# A nanobody against an SH3 domain-containing protein, mutation by mutation

The starting design is a nanobody that rests its binding loops (CDRs) and part of its framework against a bacterial SH3 domain-containing protein. All structures and binding effects here are predictions, and experiments might show something different.

Target: MRIVTKVLVATASAAGLALGAPAQAVVPPEHAVIVCQSASFYANYDSSSGPTGLIRVLGYGNKVGHTRGAHPVYNGWAATFDFGKGDWGYVRNECLGGYGSW

Starting nanobody: EVQLVESGGGLVQPGRSLTLSCAASGFTVSQSYMGWYRQAPGKQRELVAAIPDELIFAADSVKGRFTISRDNAKNSIYLQMNSLRPEDTALYYCAAKDVGSPPPYWGQGTQVTVSS

Co-folded model of the target and the binder:
């Protein structure tokens, strides 16, 4: 006797389990580090003058957050969170590296 | 179209509380780099609070007194401000650091004045 009971388990429940992104979850920035010796960290970006409002200079190895591909990189400047001293700002995209290292 | 509308500011006595609201439209706050900022007369605009991950980042001067929160159903962020002090007097802004053409996008601000 051979019973092939592929219980076609719930149509919508199996396929529809992830119909939408979690509505209440924070979308944390992807963890990275500063890979330049120094990286200027600016409060604002202006399309005509570039970044403005220097907050501080970040050093090599400073823990930061930026989600690649999902968040804007404007003319090489990336919106980034400084997990060291805090704040959102803009840093040169080439100074971001070590994604997932922490 | 992107909009950020702050509300809830006002004149309050020291030691009292206020709740600021920032209603967003044209983007989803839960997927954006949001923060509360303030600028007092004669000072630079500074971060007050943000939620970059599971933990709140808050300026040292407001830690334990101010709490940022998010309500995804209302597409809004809030700043609960307790034990207010005269030095908290400032124009308070919400901002989306990854939204705009180009970013950031700043609200117009809401004034908080703490005075006897």
């Amino acid at each position: 006797m051979r019973i092939v009971t592929k219980v076609l388990v719930a149509t919508a429940s199996a396929a529809g389990l992830a119909l939408g992104a979690p509505a209440q979850a924070v979308v944390p920035p992807e963890h990275a580090v500063i890979v330049c010796q120094s990286a200027s960290f600016y409060a604002n970006y202006d399309s005509s003058s570039g970044p403005t409002g220097l907050i501080r200079v970040l050093g090599y190895g400073n823990k930061v957050g930026h989600t690649r591909g999902a968040h804007p990189v404007y003319n090489g400047w990336a919106a980034t969170f400084d997990f060291g001293k805090g704040d959102w700002g803009y840093v040169r995209n080439e100074c971001l590296g070590g994604y997932g290292s922490w | 179209e992107v909009q950020l509308v702050e509300s809830g500011g006002g004149l309050v006595q020291p030691g009292r509380s206020l709740t600021l609201s920032c209603a967003a439209s044209g983007f989803t706050v839960s997927q954006s780099y949001m923060g509360w900022y303030r600028q007092a007369p004669g000072k630079q605009r500074e971060l007050v609070a943000a939620i970059p991950d599971e933990l709140i980042f808050a300026a040292d001067s407001v830690k334990g007194r101010f709490t940022i929160s998010r309500d995804n159903a209302k597409n809004s962020i809030y700043l609960q401000m307790n034990s207010l002090r005269p030095e908290d007097t400032a124009l308070y802004y919400c901002a989306a650091k990854d939204v705009g053409s180009p970013p950031p996008y700043w609200g117009q601000g809401t004034q908080v004045t703490v005075s006897s």

Numbering runs sequentially along each chain, without an antibody scheme. In the binder's CDR2, Ala50, Pro52 and Phe57 gather around target Phe81 and Phe83, while Asp53 lies against target Pro28. Framework residues Tyr37 and Leu47 meet target Asp87. Binder Tyr33 and Lys97 both lean on target Trp88, and the backbone of binder Gly100 hydrogen-bonds to target Tyr74.

Each new design is made from, and compared with, the best so far, called the working design.

## CDR2 and the edge of CDR3

What does Pro52Ile/Pro102Arg do? Predicted affinity falls sharply. Binder Pro52 originally sits against target Phe81 and Phe83, while Pro102 only grazes target Tyr45. The mutant cannot be placed reliably, but losing a compact, rigid ring beside two aromatics is a plausible cause.

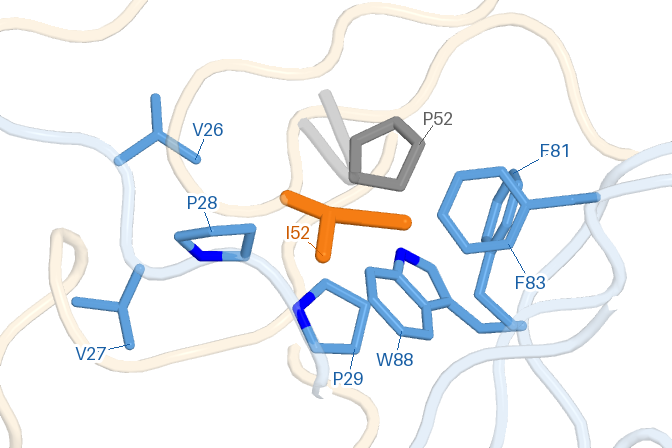
Pro52Ile overlaid on the earlier pose, with the old side chain gray, the new one orange and target residues, including Phe81 and Phe83, blue. Each close-up shows one of several predicted models, with close polar atoms joined by dashes; the description keeps to bonds found in a majority of the models.

How does Gly35Asn/Pro102Met fare? The modelled interaction gets weaker. Position 35 in CDR1 has no stable target contact in either form, and methionine gives up proline's light touch on target Tyr45. These small differences do little to explain the decline.

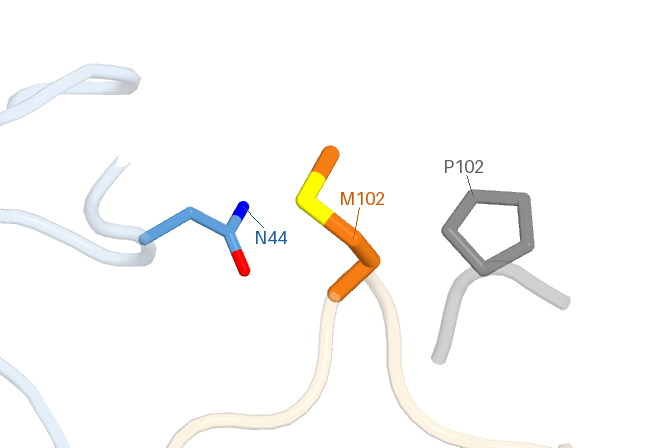
Pro102Met near target Asn44, with the old binder overlaid on the new pose.

What about Asp53Glu/Leu55Met/Val99Leu? The modelled interface improves, and this becomes the working design. Where Asp53 rested on target Pro28, Glu53 hydrogen-bonds to target His31 and lies against target Phe83, perhaps helped by its extra methylene. Binder positions 55 and 99 make no lasting contact before or after, although any of the three mutations could contribute.

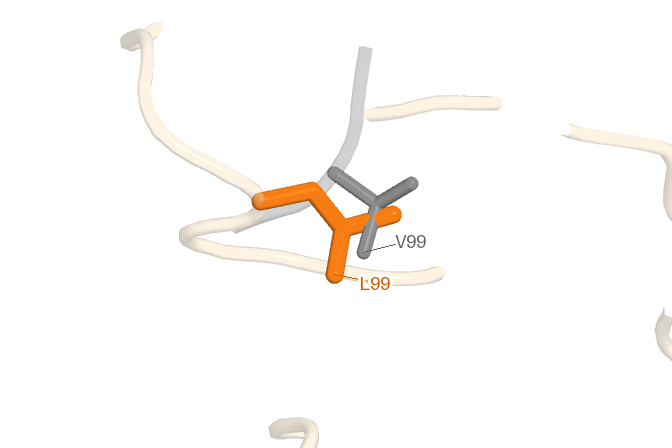
Val99Leu, with the old binder overlaid on the new pose and no target residue near enough to draw.

What follows from Gln31Thr/Pro52Tyr/Asp98Lys? The modelled interaction gets much weaker. In the working design, Gln31 meets target Gln24 and Asp98 has no stable partner on the target. Tyrosine may be too large for proline's place beside the target's phenylalanines, but no dependable pose emerges to check this.

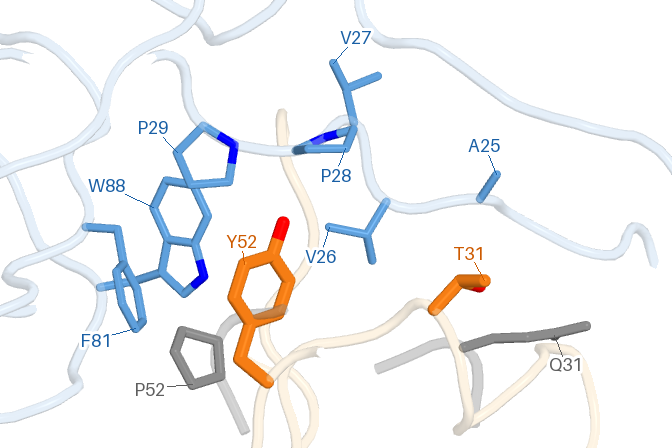
Pro52Tyr and Gln31Thr, with target residues including Val26, Pro29, Phe81 and Trp88.

How does CDR2 respond to Ala50Gly/Phe57Met? The modelled interface deteriorates badly. Binder Ala50 normally touches target Phe81, while Phe57 covers that ring and the target loop from Phe83 to Gly86. Removing both a methyl group and a flat ring probably thins this hydrophobic cluster, though the mutant's placement is uncertain.

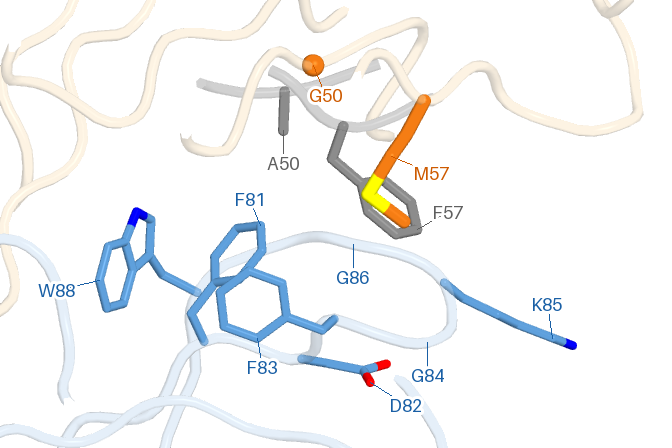
Phe57Met and Ala50Gly beside target Phe81 through Gly86 and Trp88.

## CDR1 and the target's Gln24 to Pro28 stretch

Where does Gln31Asp/Ser32Tyr/Glu53Asp lead? Predicted affinity is essentially unchanged, so the working design stays. Binder position 31 trades target Gln24 for glancing contact with target Ala25 and Val26, and Tyr32 skims that valine as serine did. New contacts from binder Ser30 and Arg70 may compensate. Asp53 returns to target Pro28 yet keeps the hydrogen bond to target His31, so that bond does not require glutamate.

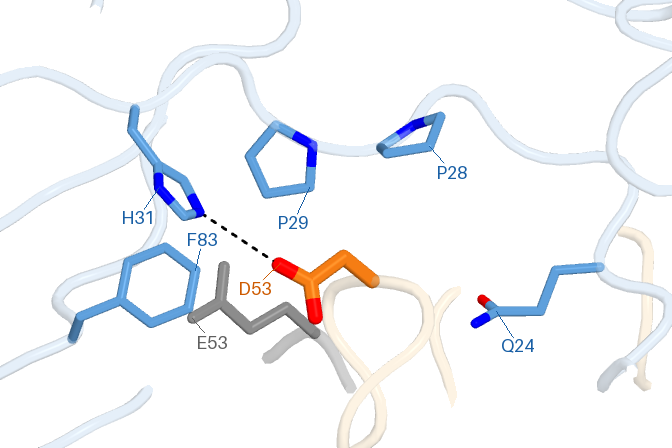
Glu53Asp among target Gln24, Pro28, Pro29, His31 and Phe83.

And Gln31Ile/Ser32Tyr/Tyr33Met? Predicted affinity falls steeply. The binder shifts, although positions 31 and 32 keep their partners. Met33 still lies against target Val26 and Trp88 but lacks tyrosine's hydrogen bond to the backbone of target Val27, suggesting that hydrophobic bulk alone is insufficient here.

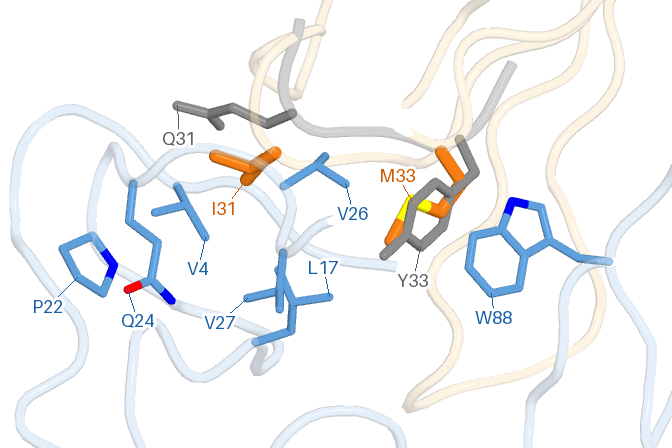
Tyr33Met and Gln31Ile, with target residues including Gln24, Val26, Val27 and Trp88.

## Around target Phe81, Phe83 and Asp87

What happens with Ala50Leu/Pro103His? The modelled interaction becomes far weaker. Leu50 reaches target Asp87 as well as Phe81, but the binder moves, and its Pro52 and Glu53 both come off target Phe83. The larger side chain may act as a wedge. In CDR3, position 103 merely exchanges a faint contact with target Asn44 for one with target Tyr90.

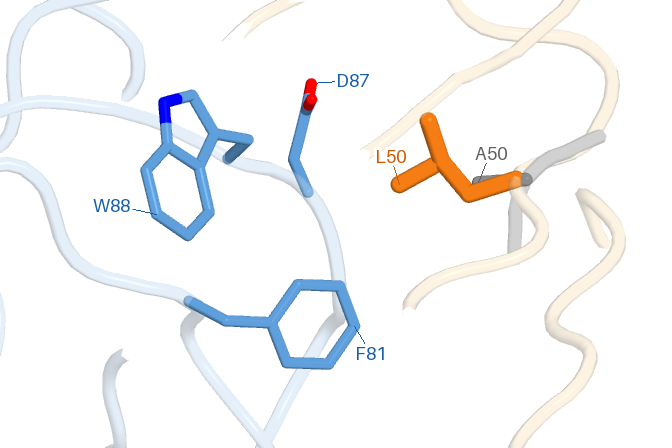
Ala50Leu beside target Phe81, Asp87 and Trp88, with the old binder overlaid on the new pose.

How does Pro52Val/Phe57Gly/Pro102Arg compare? The modelled interface deteriorates severely, leaving no trustworthy pose. Two binder rings that cover target Phe81 and Phe83 disappear together, and glycine offers no side chain in return. That probably matters more than the change at peripheral position 102.

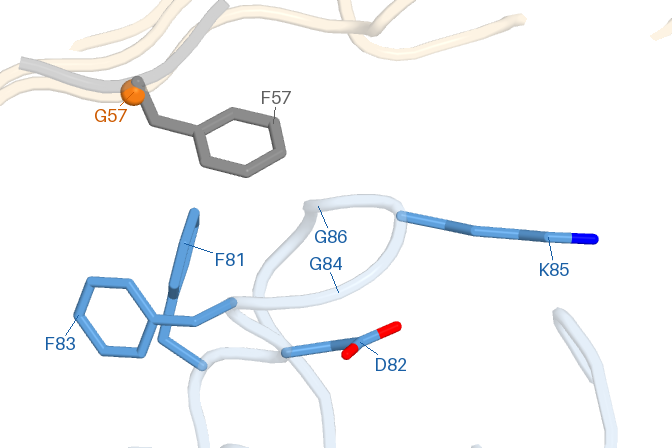
Phe57Gly overlaid on the earlier pose, beside target Phe81 through Gly86.

What comes of Gln31Asn/Pro52Val/Asp98Glu? There is a large fall in predicted affinity, and the binder's position is unresolved. The mutations at 31 and 98 preserve their chemistry, which casts suspicion on Val52. Valine is close to proline in size but cannot restrain the backbone in the same way.

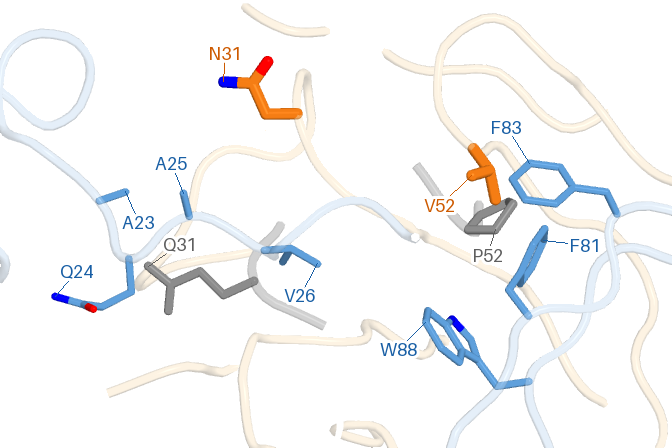
Pro52Val and Gln31Asn, with target residues including Gln24, Phe81 and Phe83.

What is the effect of Gly35Phe/Pro52Thr/Pro102Ile? The modelled interaction weakens greatly. Threonine brings a hydroxyl to a position facing the target's aromatic rings, and Phe35 adds bulk where the binder had no side chain. Either could be disruptive, as could Ile102, but there is no reliable structure to tell them apart.

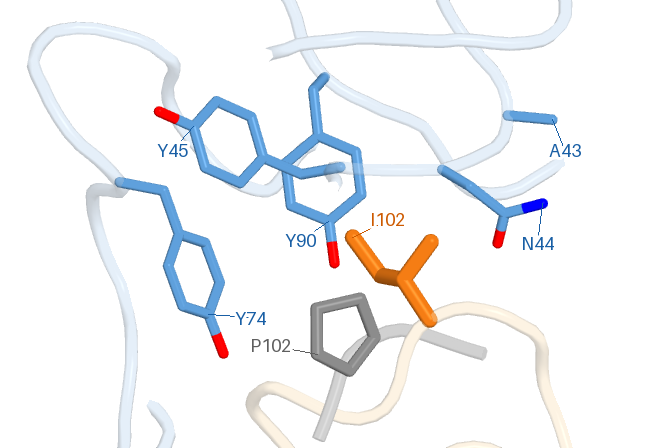
Pro102Ile overlaid on the earlier pose, near target Asn44, Tyr45, Tyr74 and Tyr90.

How does Gln31Tyr/Pro52Trp turn out? Predicted affinity falls a long way. In a shifted pose, Trp52 meets target Pro29 and Trp88 instead of the two phenylalanines, and Tyr31 only brushes target Val26. Binder Ala50 leaves target Phe81, and Tyr33 loses its bond to target Val27. The large indole seems to fit only at its neighbours' expense.

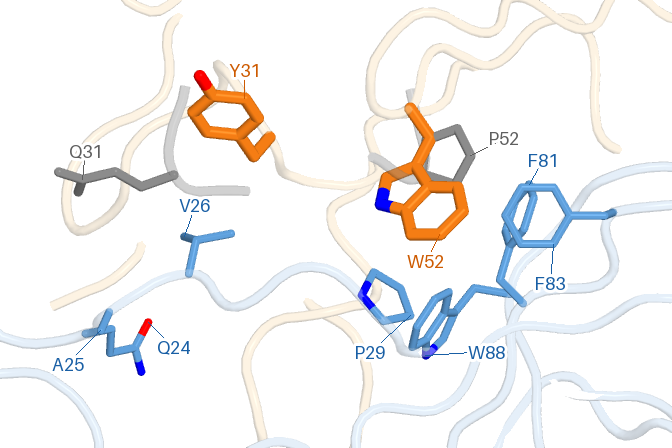
Pro52Trp and Gln31Tyr, with target residues including Val26, Pro29, Phe81 and Trp88.

What does Ala50Ile/Lys97Gly bring? The modelled interface deteriorates markedly. Ile50 still touches target Phe81, but Gly97 loses lysine's salt bridge to target Asp87 and its contact with target Trp88. The binder shifts, and framework Tyr37 and Leu47 also let go of that aspartate. Both the lost charge and the added bulk are plausible causes.

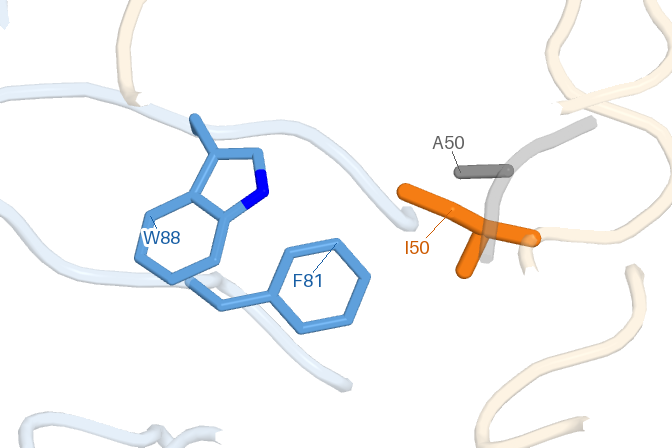
Ala50Ile next to target Phe81 and Trp88.

## CDR3 and the target's tyrosines

What results from Gly35Ala/Asp98Gly/Ser101Asn? The modelled interaction is much weaker. Of these binder residues, only Ser101 had even a slight contact, with target Tyr74, and asparagine loses it. Yet the pose moves, breaking the salt bridge from binder Lys97 and separating Glu53 from target Phe83. An indirect effect on loop shape seems likely.

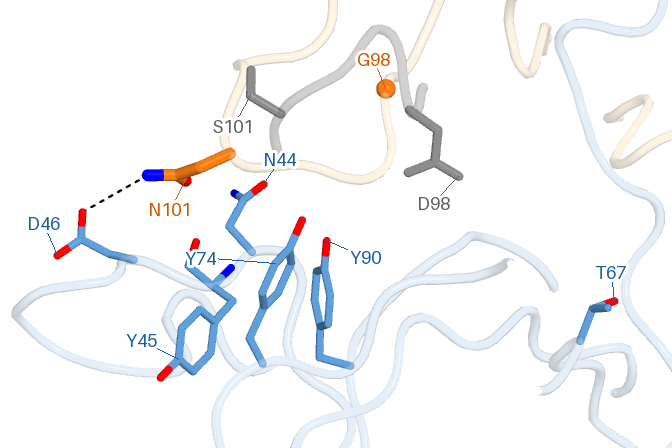
Asp98Gly and Ser101Asn, with target residues including Tyr45, Tyr74 and Tyr90.

How about Gln31Asp/Pro102Arg? Predicted affinity falls. As the binder shifts, position 31 leaves target Gln24 and only skims target Met1 and Arg68. Arg102 finds no stable partner to replace proline's light contacts with target Asn44, Tyr45, Tyr74 and Tyr90. The contacts do not single out either mutation.

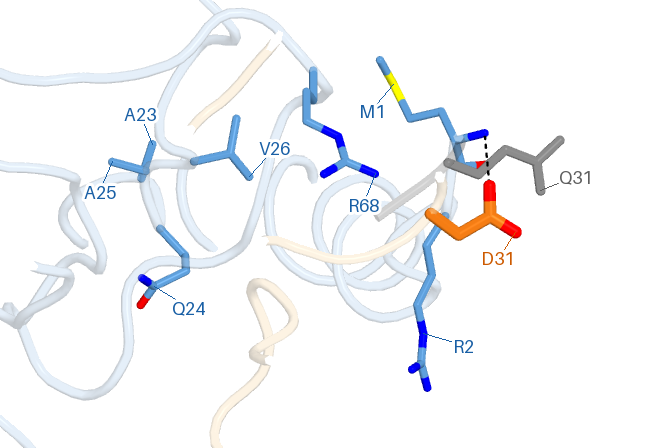
Gln31Asp, with target residues including Met1, Gln24 and Arg68.

What happens with Gly100Arg/Pro102Arg? Predicted affinity rises, and both mutations join the working design. Position 100, which had no persistent contact in the previous working design, now hydrogen-bonds through its backbone to target Tyr90. Binder Ser101 settles against target Tyr45 and Tyr74, while Arg102 has no lasting contact. The arginines may therefore help by changing how the loop lies.

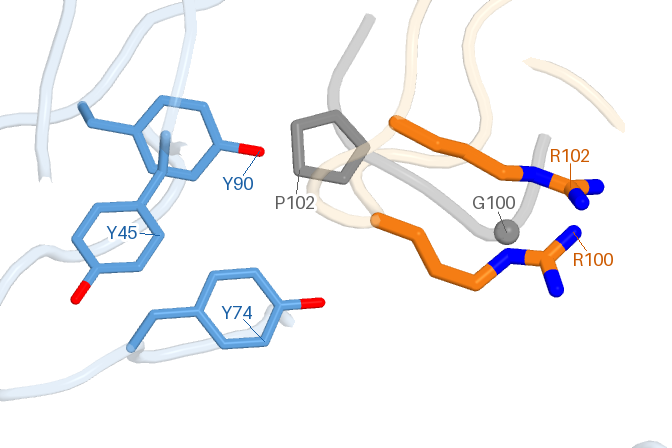
Pro102Arg and Gly100Arg near target Tyr45, Tyr74 and Tyr90.

## CDR2 and its neighbouring loops

Where does Phe57Gly/Arg100Gly take the design? The modelled interface deteriorates sharply. Gly100 keeps the backbone bond to target Tyr90, but Gly57 loses all of phenylalanine's contacts with target Phe81 and the adjoining loop. The pose shifts, and framework Tyr37 and Leu47 release target Asp87. The missing ring is the likelier cause.

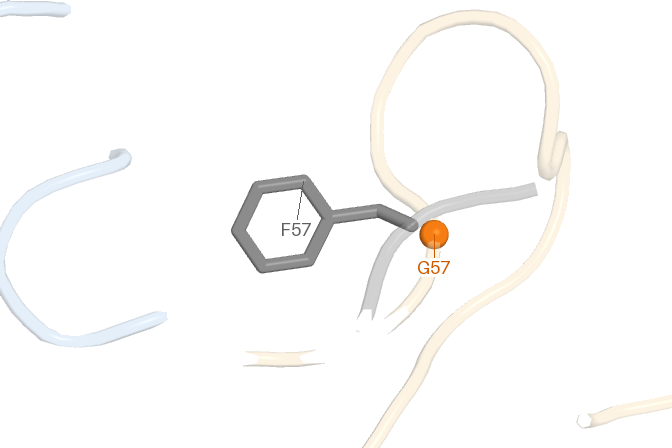
Phe57Gly, with the old binder overlaid on the new pose and no target residue close enough to show.

What does Gln31Asp/Pro52Ile/Ala58Tyr do? The modelled interaction gets far weaker, and no credible pose is found. In the working design, Gln31 makes only marginal contact and Ala58 has no stable one, whereas Pro52 nestles against target Pro29, Phe81 and Phe83. Its replacement is again the main suspect.

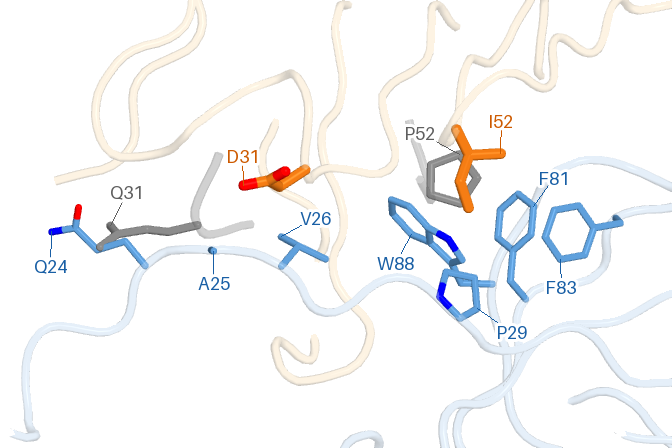
Pro52Ile and Gln31Asp, with target residues including Gln24, Pro29, Phe81 and Phe83.

## The whole interface

The best design overall carries Asp53Glu/Leu55Met/Val99Leu/Gly100Arg/Pro102Arg. Its interface is modelled with confidence, and its predicted affinity is far above that of the start. Leu99, which had no stable contact when introduced, now lies against target His71, Pro72, Ala79 and Trp88, and its backbone hydrogen-bonds to target Tyr90.

Final nanobody: EVQLVESGGGLVQPGRSLTLSCAASGFTVSQSYMGWYRQAPGKQRELVAAIPEEMIFAADSVKGRFTISRDNAKNSIYLQMNSLRPEDTALYYCAAKDLRSRPPYWGQGTQVTVSS

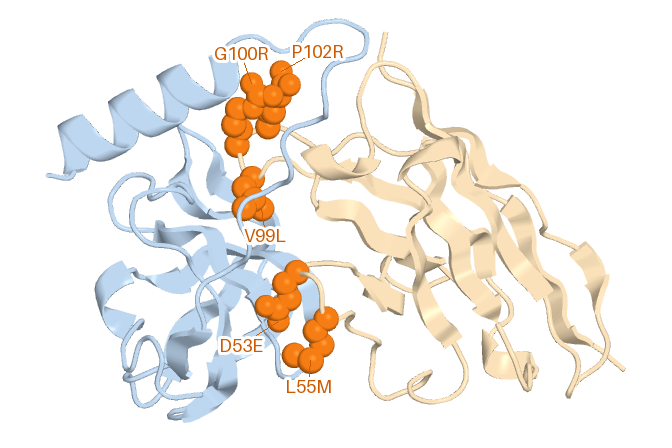
The final complex, with the target pale blue, the binder pale orange and side chains that differ from the start as orange spheres.

Because mutations always come in groups, the preferences of single positions are inferences. Over target Phe81 and Phe83, the predictions favor a closely fitted CDR2: a small alanine at 50, a rigid proline at 52 and a broad aromatic ring at 57. An acidic side chain at binder position 53 can hydrogen-bond to target His31.

Around target Asp87 and Trp88, they favor side chains that combine packing with polar bonds, namely binder Tyr33, Tyr37 and the positively charged Lys97, supported by hydrophobic Leu47 and Leu99. CDR3 does best when its backbone meets target Tyr90 and its small Ser101 rests against target Tyr45 and Tyr74, an arrangement seen with arginines at 100 and 102.

The predictions argue against replacing binder Pro52, shrinking or enlarging Ala50, or removing the ring of Phe57, the hydroxyl-bearing ring of Tyr33 or the charge of Lys97. They also favor leaving binder Gly35 and Asp98 alone: neither holds the target directly, yet every design that changes one has lower predicted affinity.